Substitutions in a minibinder against an RNase H type-1 domain

The target was an RNase H type-1 domain-containing protein from Bacillales.

Target sequence: MLEVYIDGASAGNPGPSGIGIFIKGEGHQLRFSEYIGIYDNHTTEFIALLRGLEEAQKLSKELISVRSDSQIVVAAVEKRYAKNPVFKELLDKALEIADTFDFFFIKWVPDSSNLTADQLARKAIIKQKDS

Starting binder sequence: MTIQELLDEAKAAIDEFKGLARTEANKDAVPHFQRQLRILRRLGKSSSRRIRRHVKRMLRAMIKTVRKLIAEARQ

The two are predicted to dock like this:
């Protein structure tokens, strides 16, 4: 099983935004910290979902478990539906990847259980300010 | 193997894994596999050979994946 922790961070809503991805399992322990530009909080979380699944797809196709503290993202994935057109476009791309896995599920987790992904997302914003 | 034999084997593997699941990730995977098994049982009743072949492939993948999780949980 690959466990994929995702988080987004924005310095303002909208504002400078970063994503954090932490992948562990099947002999992997990988961290991704990416500045993504100017977005609102929710769009940033959907970008984190898409990027997390793109990286996980490179590693395994058997069992992928995504963990997110965004209730909007978790609900959208479980329903395979989003009303917002921007969220729908990102979700549809993410689901296309998820459908390539033998088994896939998403789980909501509290912020306290997602600290590594949160720190990676915030680090991406800080690094952008210092470049 | 028949679809019914694969369904029975997959259920037995999931039940064994449930008894061994200690981490939050492993505990969370149990209800997911139980749901997927229910879906595959319904699809296995299809008159389409293509759908039944897909169901067999998915059940074999499930048994393999769950048995890997059992082996890891026993280490």
């Amino acid at each position: 099983m690959l466990e994929v922790y995702i988080d987004g961070a924005s310095a303002g809503n909208p504002g400078p935004s970063g994503i954090g991805i932490f992948i562990k399992g099947e002999g992997h322990q990988l961290r991704f910290s990416e500045y993504i530009g100017i977005y609102d909080n929710h769009t940033t979380e959907f970008i984190a979902l898409l990027r997390g699944l793109e990286e996980a797809q490179k590693l395994s196709k058997e069992l992928i478990s995504v963990r997110s503290d965004s209730q909007i993202v978790v609900a959208a994935v479980e329903k395979r539906y989003a009303k917002n057109p921007v969220f729908k476009e990102l979700l549809d791309k993410a689901l296309e990847i998820a459908d390539t896995f033998d088994f896939f599920f998403i789980k909501w987790v509290p912020d306290s259980s997602n600290l590594t992904a949160d720190q990676l997302a915030r680090k991406a914003i800080i690094k952008q300010k210092d470049s | 193997m028949t679809i019914q034999e694969l369904l029975d084997e997959a259920k037995a593997a999931i039940d064994e894994f449930k008894g061994l699941a200690r981490t939050e990730a492993n505990k969370d995977a149990v209800p997911h596999f139980q749901r997927q098994l229910r879906i595959l049982r319904r699809l296995g009743k299809s008159s389409s050979r293509r759908i039944r072949r897909h169901v067999k492939r998915m059940l074999r993948a499930m048994i393999k994946t769950v048995r890997k999780l059992i082996a890891e949980a026993r280490q």

All structures and outcomes were computed rather than measured, with each effect inferred by comparing predicted interfaces.

1. Provided A25→V/K64→M was present, the binder's hold on the target was predicted to loosen greatly. In the starting design, A25 on helix 2 lay against target M1 and E3, and K64 on helix 3 grazed target E62. The mutant docked differently: V25 met target F103 and F104, M64 had no lasting partner, and binder D28 lost its salt bridge to target R67. Branched valine may have been too bulky, but the two effects could not be separated.

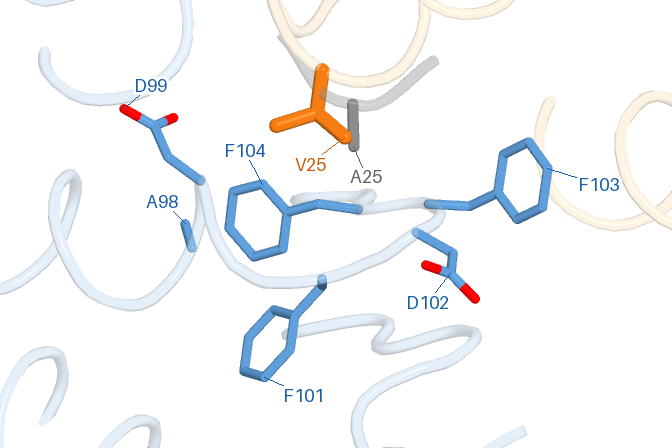
A25→V near target F103 and F104, with the old binder overlaid on the new pose, the old side chain gray, the new one orange and target residues blue. Only one of the repeated predictions is pictured each time, with dashes for its possible hydrogen bonds; a bond that most other predictions lack is treated as absent in the text.

2. The predicted effect of M58→Q was much weaker binding. On helix 3, M58 had rested against target D102 and F103, which glutamine only brushed. A polar amide was probably a poor replacement for methionine's nonpolar surface beside an aromatic ring.

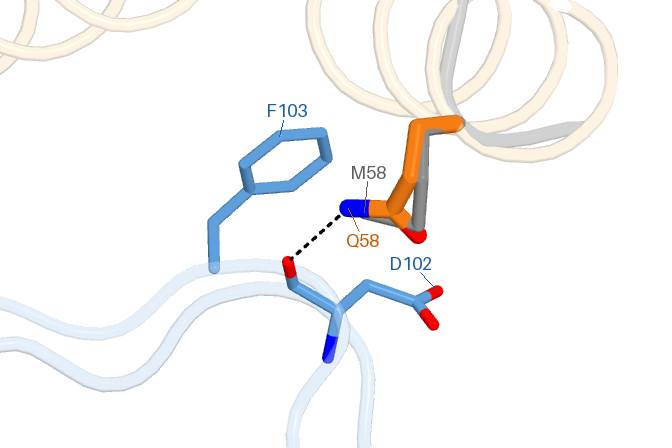
M58→Q with target D102 and F103.

3. For the A25→D mutant, predicted binding was far weaker than that of the best design so far, still the starting sequence. Alanine had fitted against target M1 and E3, but with aspartate the binder could not be placed reliably. Repulsion between the new carboxylate and E3 was a plausible cause.

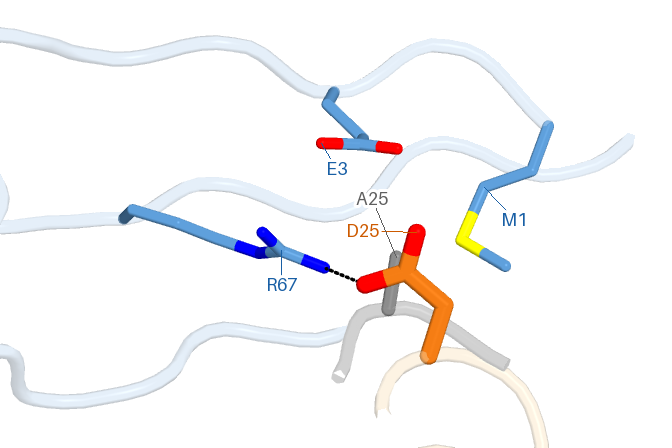
A25→D with target M1, E3 and R67.

4. F33→W/M58→F was likely a major setback. Binder F33, on helix 2, had contacted target L63 and F103, and M58 had also met F103. No dependable complex emerged. Two larger side chains may have crowded the same target ring, though neither could be blamed individually.

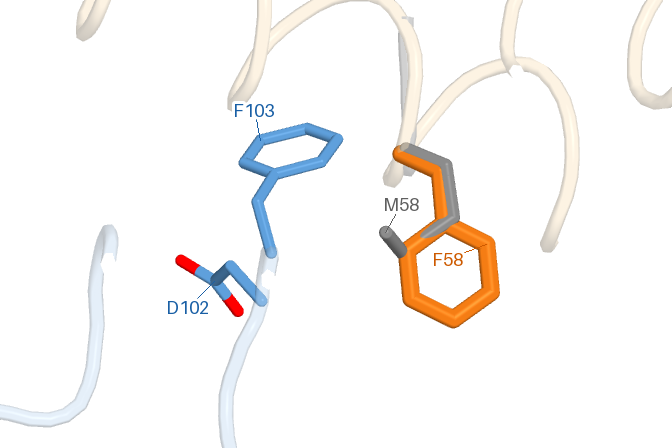
M58→F overlaid on the earlier pose, with target D102 and F103.

5. When K68→E was introduced, the prediction was much looser binding. K68, on helix 3, had formed a salt bridge with E62 in a target loop, and the mutant's placement was uncertain. Reversing the charge presumably turned attraction into repulsion.

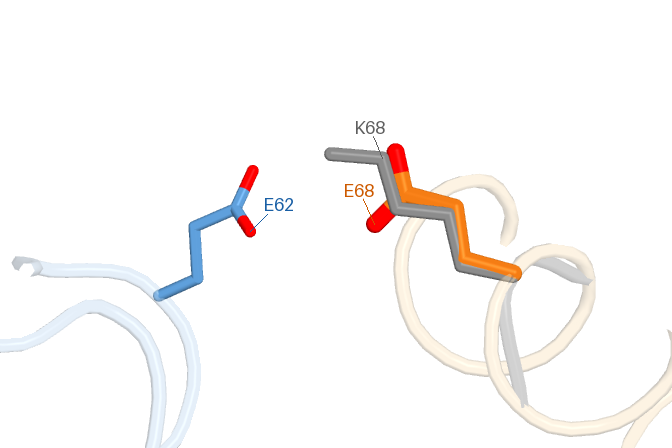
K68→E overlaid on the earlier pose, with target E62.

6. In the Q36→E mutant, predicted recognition of the target was better. Glutamine and glutamate at this helix 2 position both only skimmed target F103, so the contacts did not explain the gain. This became the best design so far, and E36 was carried forward.

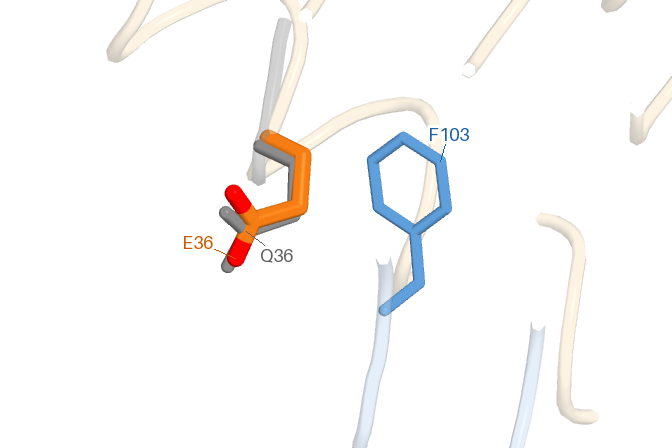
Q36→E with target F103.

7. With E36→D in place, the binder's hold was expected to loosen sharply. Glutamate had lightly touched target F103, and aspartate lightly touched F103 and F105. The charge was unchanged, so the shorter reach or aspartate's lower helix propensity may have mattered; the contacts offered little explanation.

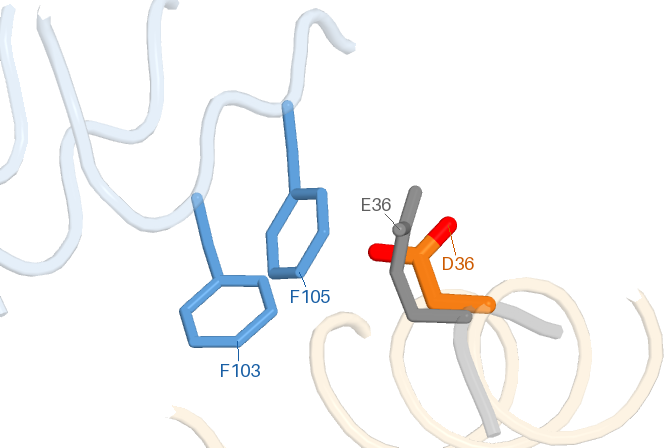
E36→D with target F103 and F105.

8. The modelled effect of H32→V/T65→Y was far weaker binding. Binder H32, on helix 2, had leaned on target F105, and T65, on helix 3, on target L63. The mutant had no reliable docking position. Losing a ring at 32, adding bulk at 65, or both could have been responsible.

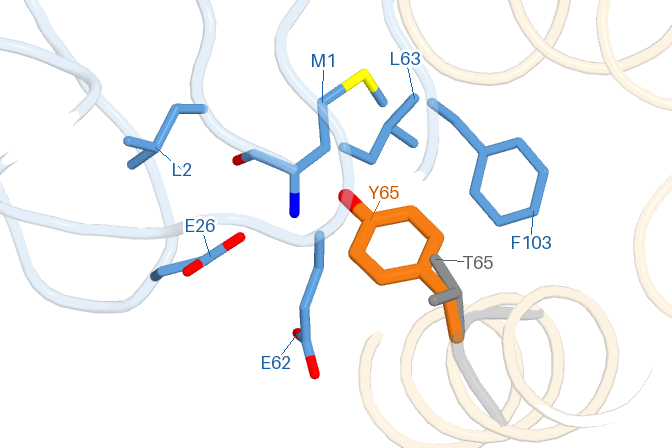
T65→Y overlaid on the earlier pose, with target E62, L63 and F103.

9. The L69→M mutant was computed to bind much more weakly than the best design so far. L69, on helix 3, had only grazed target M1 and L63, and methionine kept no lasting contact. The binder shifted, separating its A25, A29 and A61 from target M1, F105 and F103, respectively. Leucine's shape may have helped seat the helices.

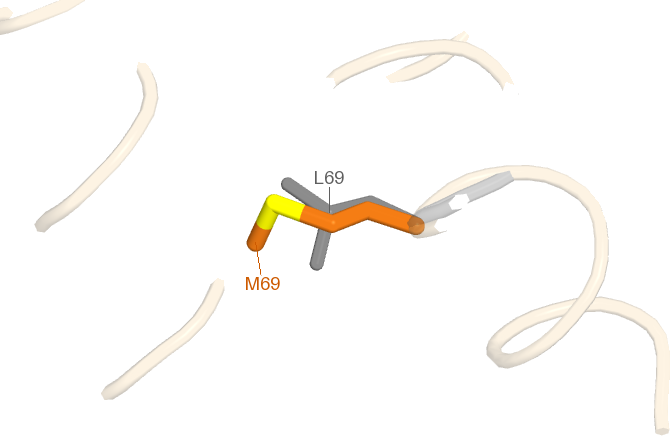
L69→M, with the old binder overlaid on the new pose and no target residue close enough to draw.

10. L69→F was likely a large step backward. Leucine's light contact with target M1 and L63 gave way to a complex that could not be modelled with confidence. Phenylalanine was also hydrophobic, which suggested that shape mattered here.

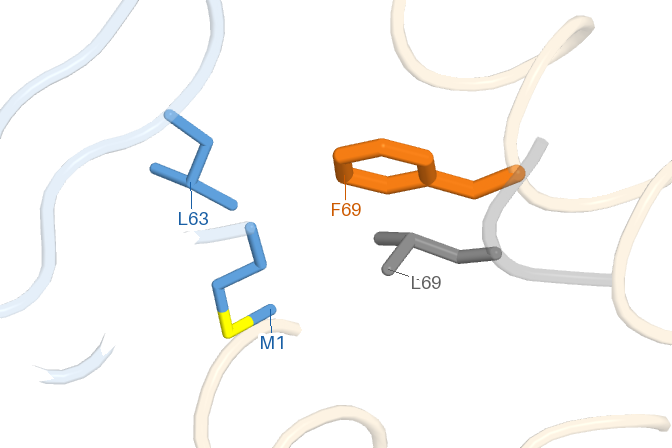
L69→F with target M1 and L63.

11. Introducing L69→W gave much looser predicted binding. With this still larger ring in place of the leucine near target M1 and L63, the docking was again uncertain. Since methionine had also fared badly, ring size alone could not explain the preference for leucine, which may have fitted the binder's own core best.

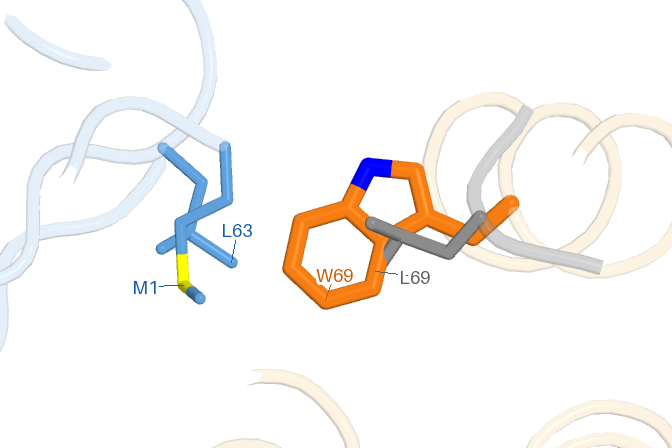
L69→W with target M1 and L63.

12. In the P31→A/T65→I mutant, modelled recognition improved. Position 31, on helix 2, had no stable target contact either way. T65 had met only target L63, whereas I65 reached E62, L63 and F103. Binder E36 settled onto target F103, binder A61 moved from F103 to D102, and binder A25 and A29 left target M1 and F105. Isoleucine may have covered the nonpolar patch better, and removing proline may have steadied the helix, but neither was tested alone. Both were carried forward.

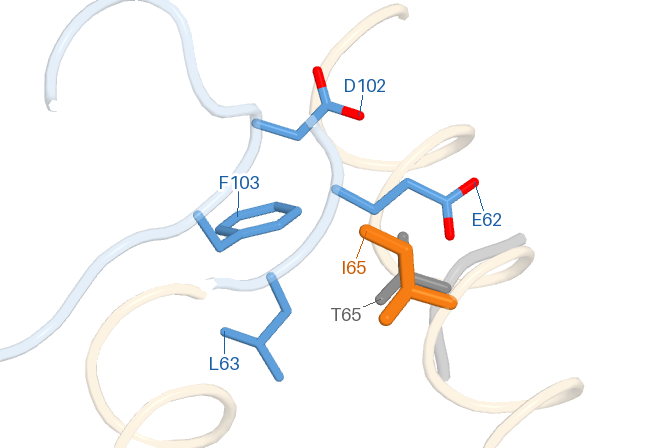
T65→I with target E62, L63, D102 and F103.

13. Provided I65→E was present, the hold was predicted to loosen greatly. Isoleucine had nestled among target E62, L63 and F103, while glutamate yielded no trustworthy arrangement. A carboxylate probably suited neither the two nonpolar neighbours nor the acidic one.

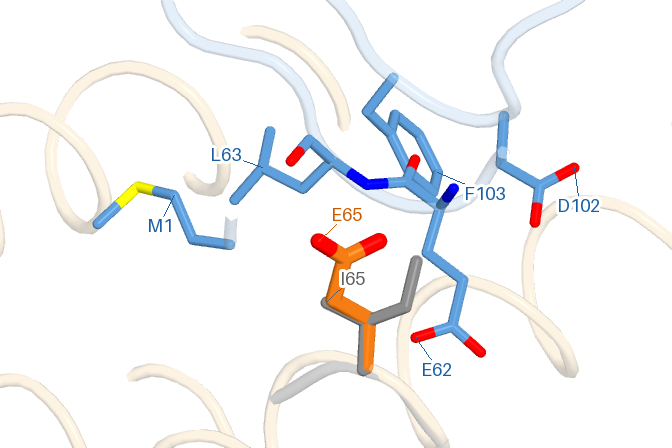
I65→E overlaid on the earlier pose, with target E62, L63 and F103.

14. The expected effect of M58→Y was much weaker binding. Tyrosine contacted target F103, as methionine had, but the surroundings rearranged. Binder A29 regained target F105 and binder A61 returned from D102 to F103, while binder E36 lost F103 and a salt bridge between binder K64 and target E62 broke. The rigid ring may have fitted less well than flexible methionine.

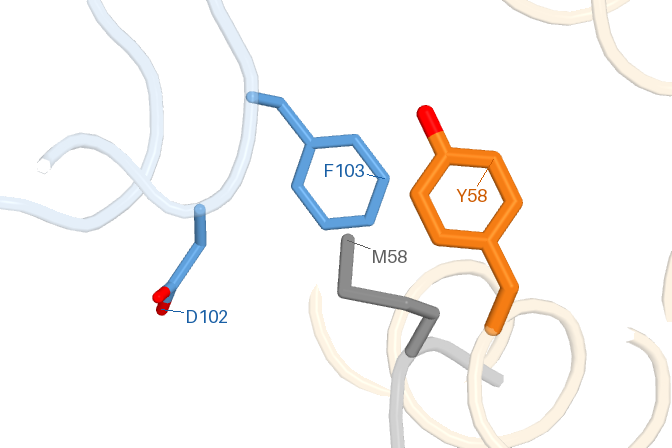
M58→Y with target D102 and F103.

15. The H32→F mutant was predicted to bind more strongly than the best design so far. Histidine had met only target F105, whereas phenylalanine lay against L63, F103, F104 and F105. A fully nonpolar ring probably matched this hydrophobic strand surface better. F32 was carried forward.

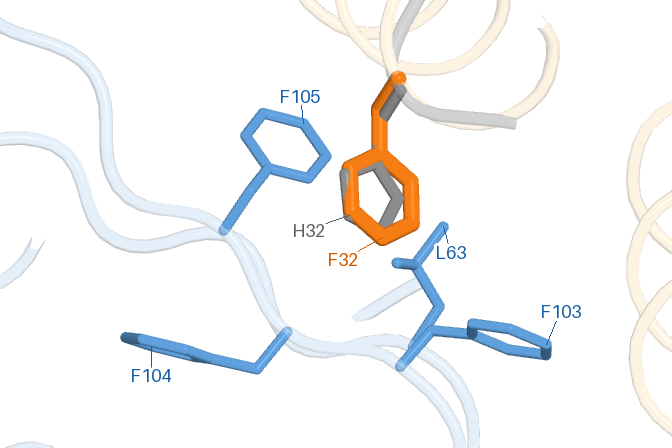
H32→F with target L63, F103, F104 and F105.

16. G44→A was likely a wash. Neither residue at this helix 2 position made lasting contact with the target. Alanine generally favors helices more than glycine does, but no benefit appeared, and G44 stayed.

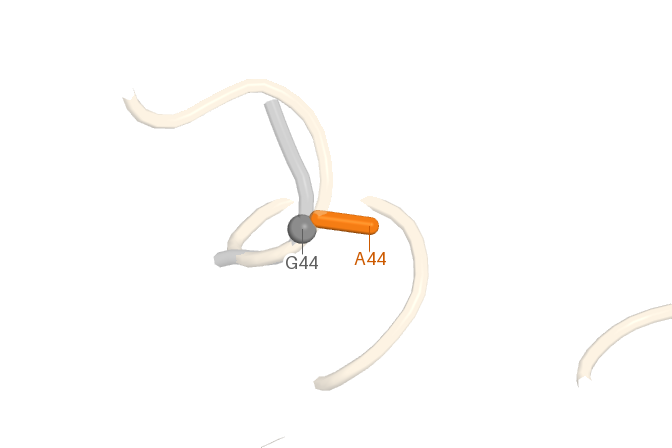
G44→A, with no target residue close enough to draw.

17. When A25→S was introduced, predicted binding held about steady. Alanine had rested on target E3; serine kept that contact and added hydrogen bonds to E3 and R67. Those bonds may only have repaid the cost of taking the hydroxyl out of water. A25 was retained.

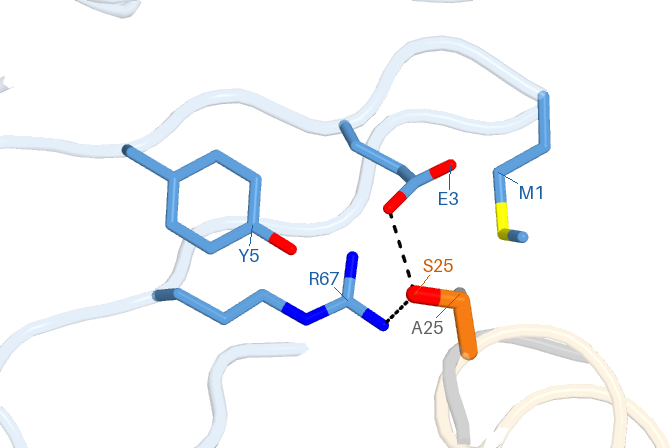
A25→S with target E3 and R67.

18. In the K68→R mutant, computed recognition was essentially intact. Arginine preserved the salt bridge to target E62, and binder M58 gained contact with target D102. Alongside the glutamate result, this suggested that positive charge mattered more than which residue supplied it. K68 was retained.

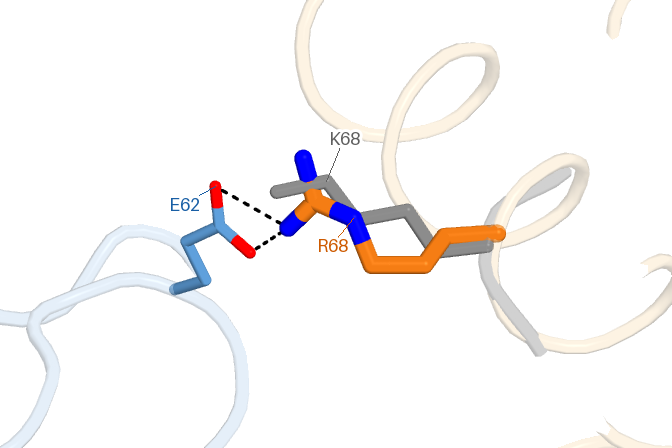
K68→R with target E62.

The best design overall carried P31→A/H32→F/Q36→E/T65→I. It was predicted to bind far better than the starting design, through a confidently modelled interface.

Final binder sequence: MTIQELLDEAKAAIDEFKGLARTEANKDAVAFFQRELRILRRLGKSSSRRIRRHVKRMLRAMIKIVRKLIAEARQ

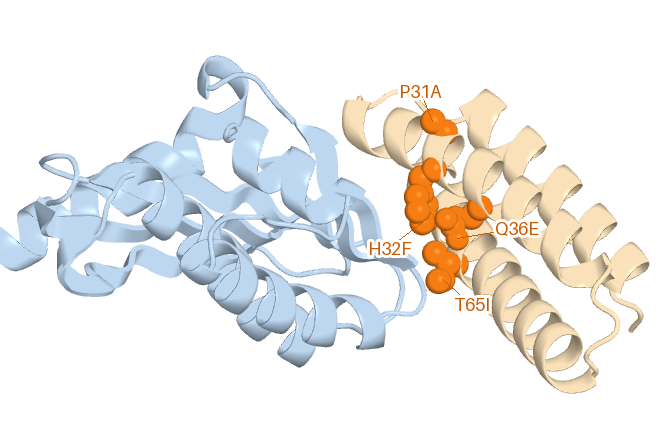
The final complex, with the target pale blue, the binder pale orange and side chains that differ from the start as orange spheres.

The predictions favored nonpolar coverage of target L63, F103 and F105, carried by binder F32, F33, M58, M62 and I65. Phenylalanine suited position 32, and flexible methionine suited 58 better than glutamine or tyrosine. Isoleucine at 65 was favored together with alanine at 31, while glutamate at 65 was strongly disfavored.

Around this patch, the favored design paired opposite charges: binder D28 with target R67 and K107, and binder K64 and K68 with target E62. Either lysine or arginine served at 68. Position 25 accepted a small, uncharged alanine or serine, position 36 favored glutamate over glutamine or aspartate, and position 69 favored leucine despite its slight contact. The predictions argued against placing acids opposite target E3 or E62, and against large rings at binder positions 58 and 69.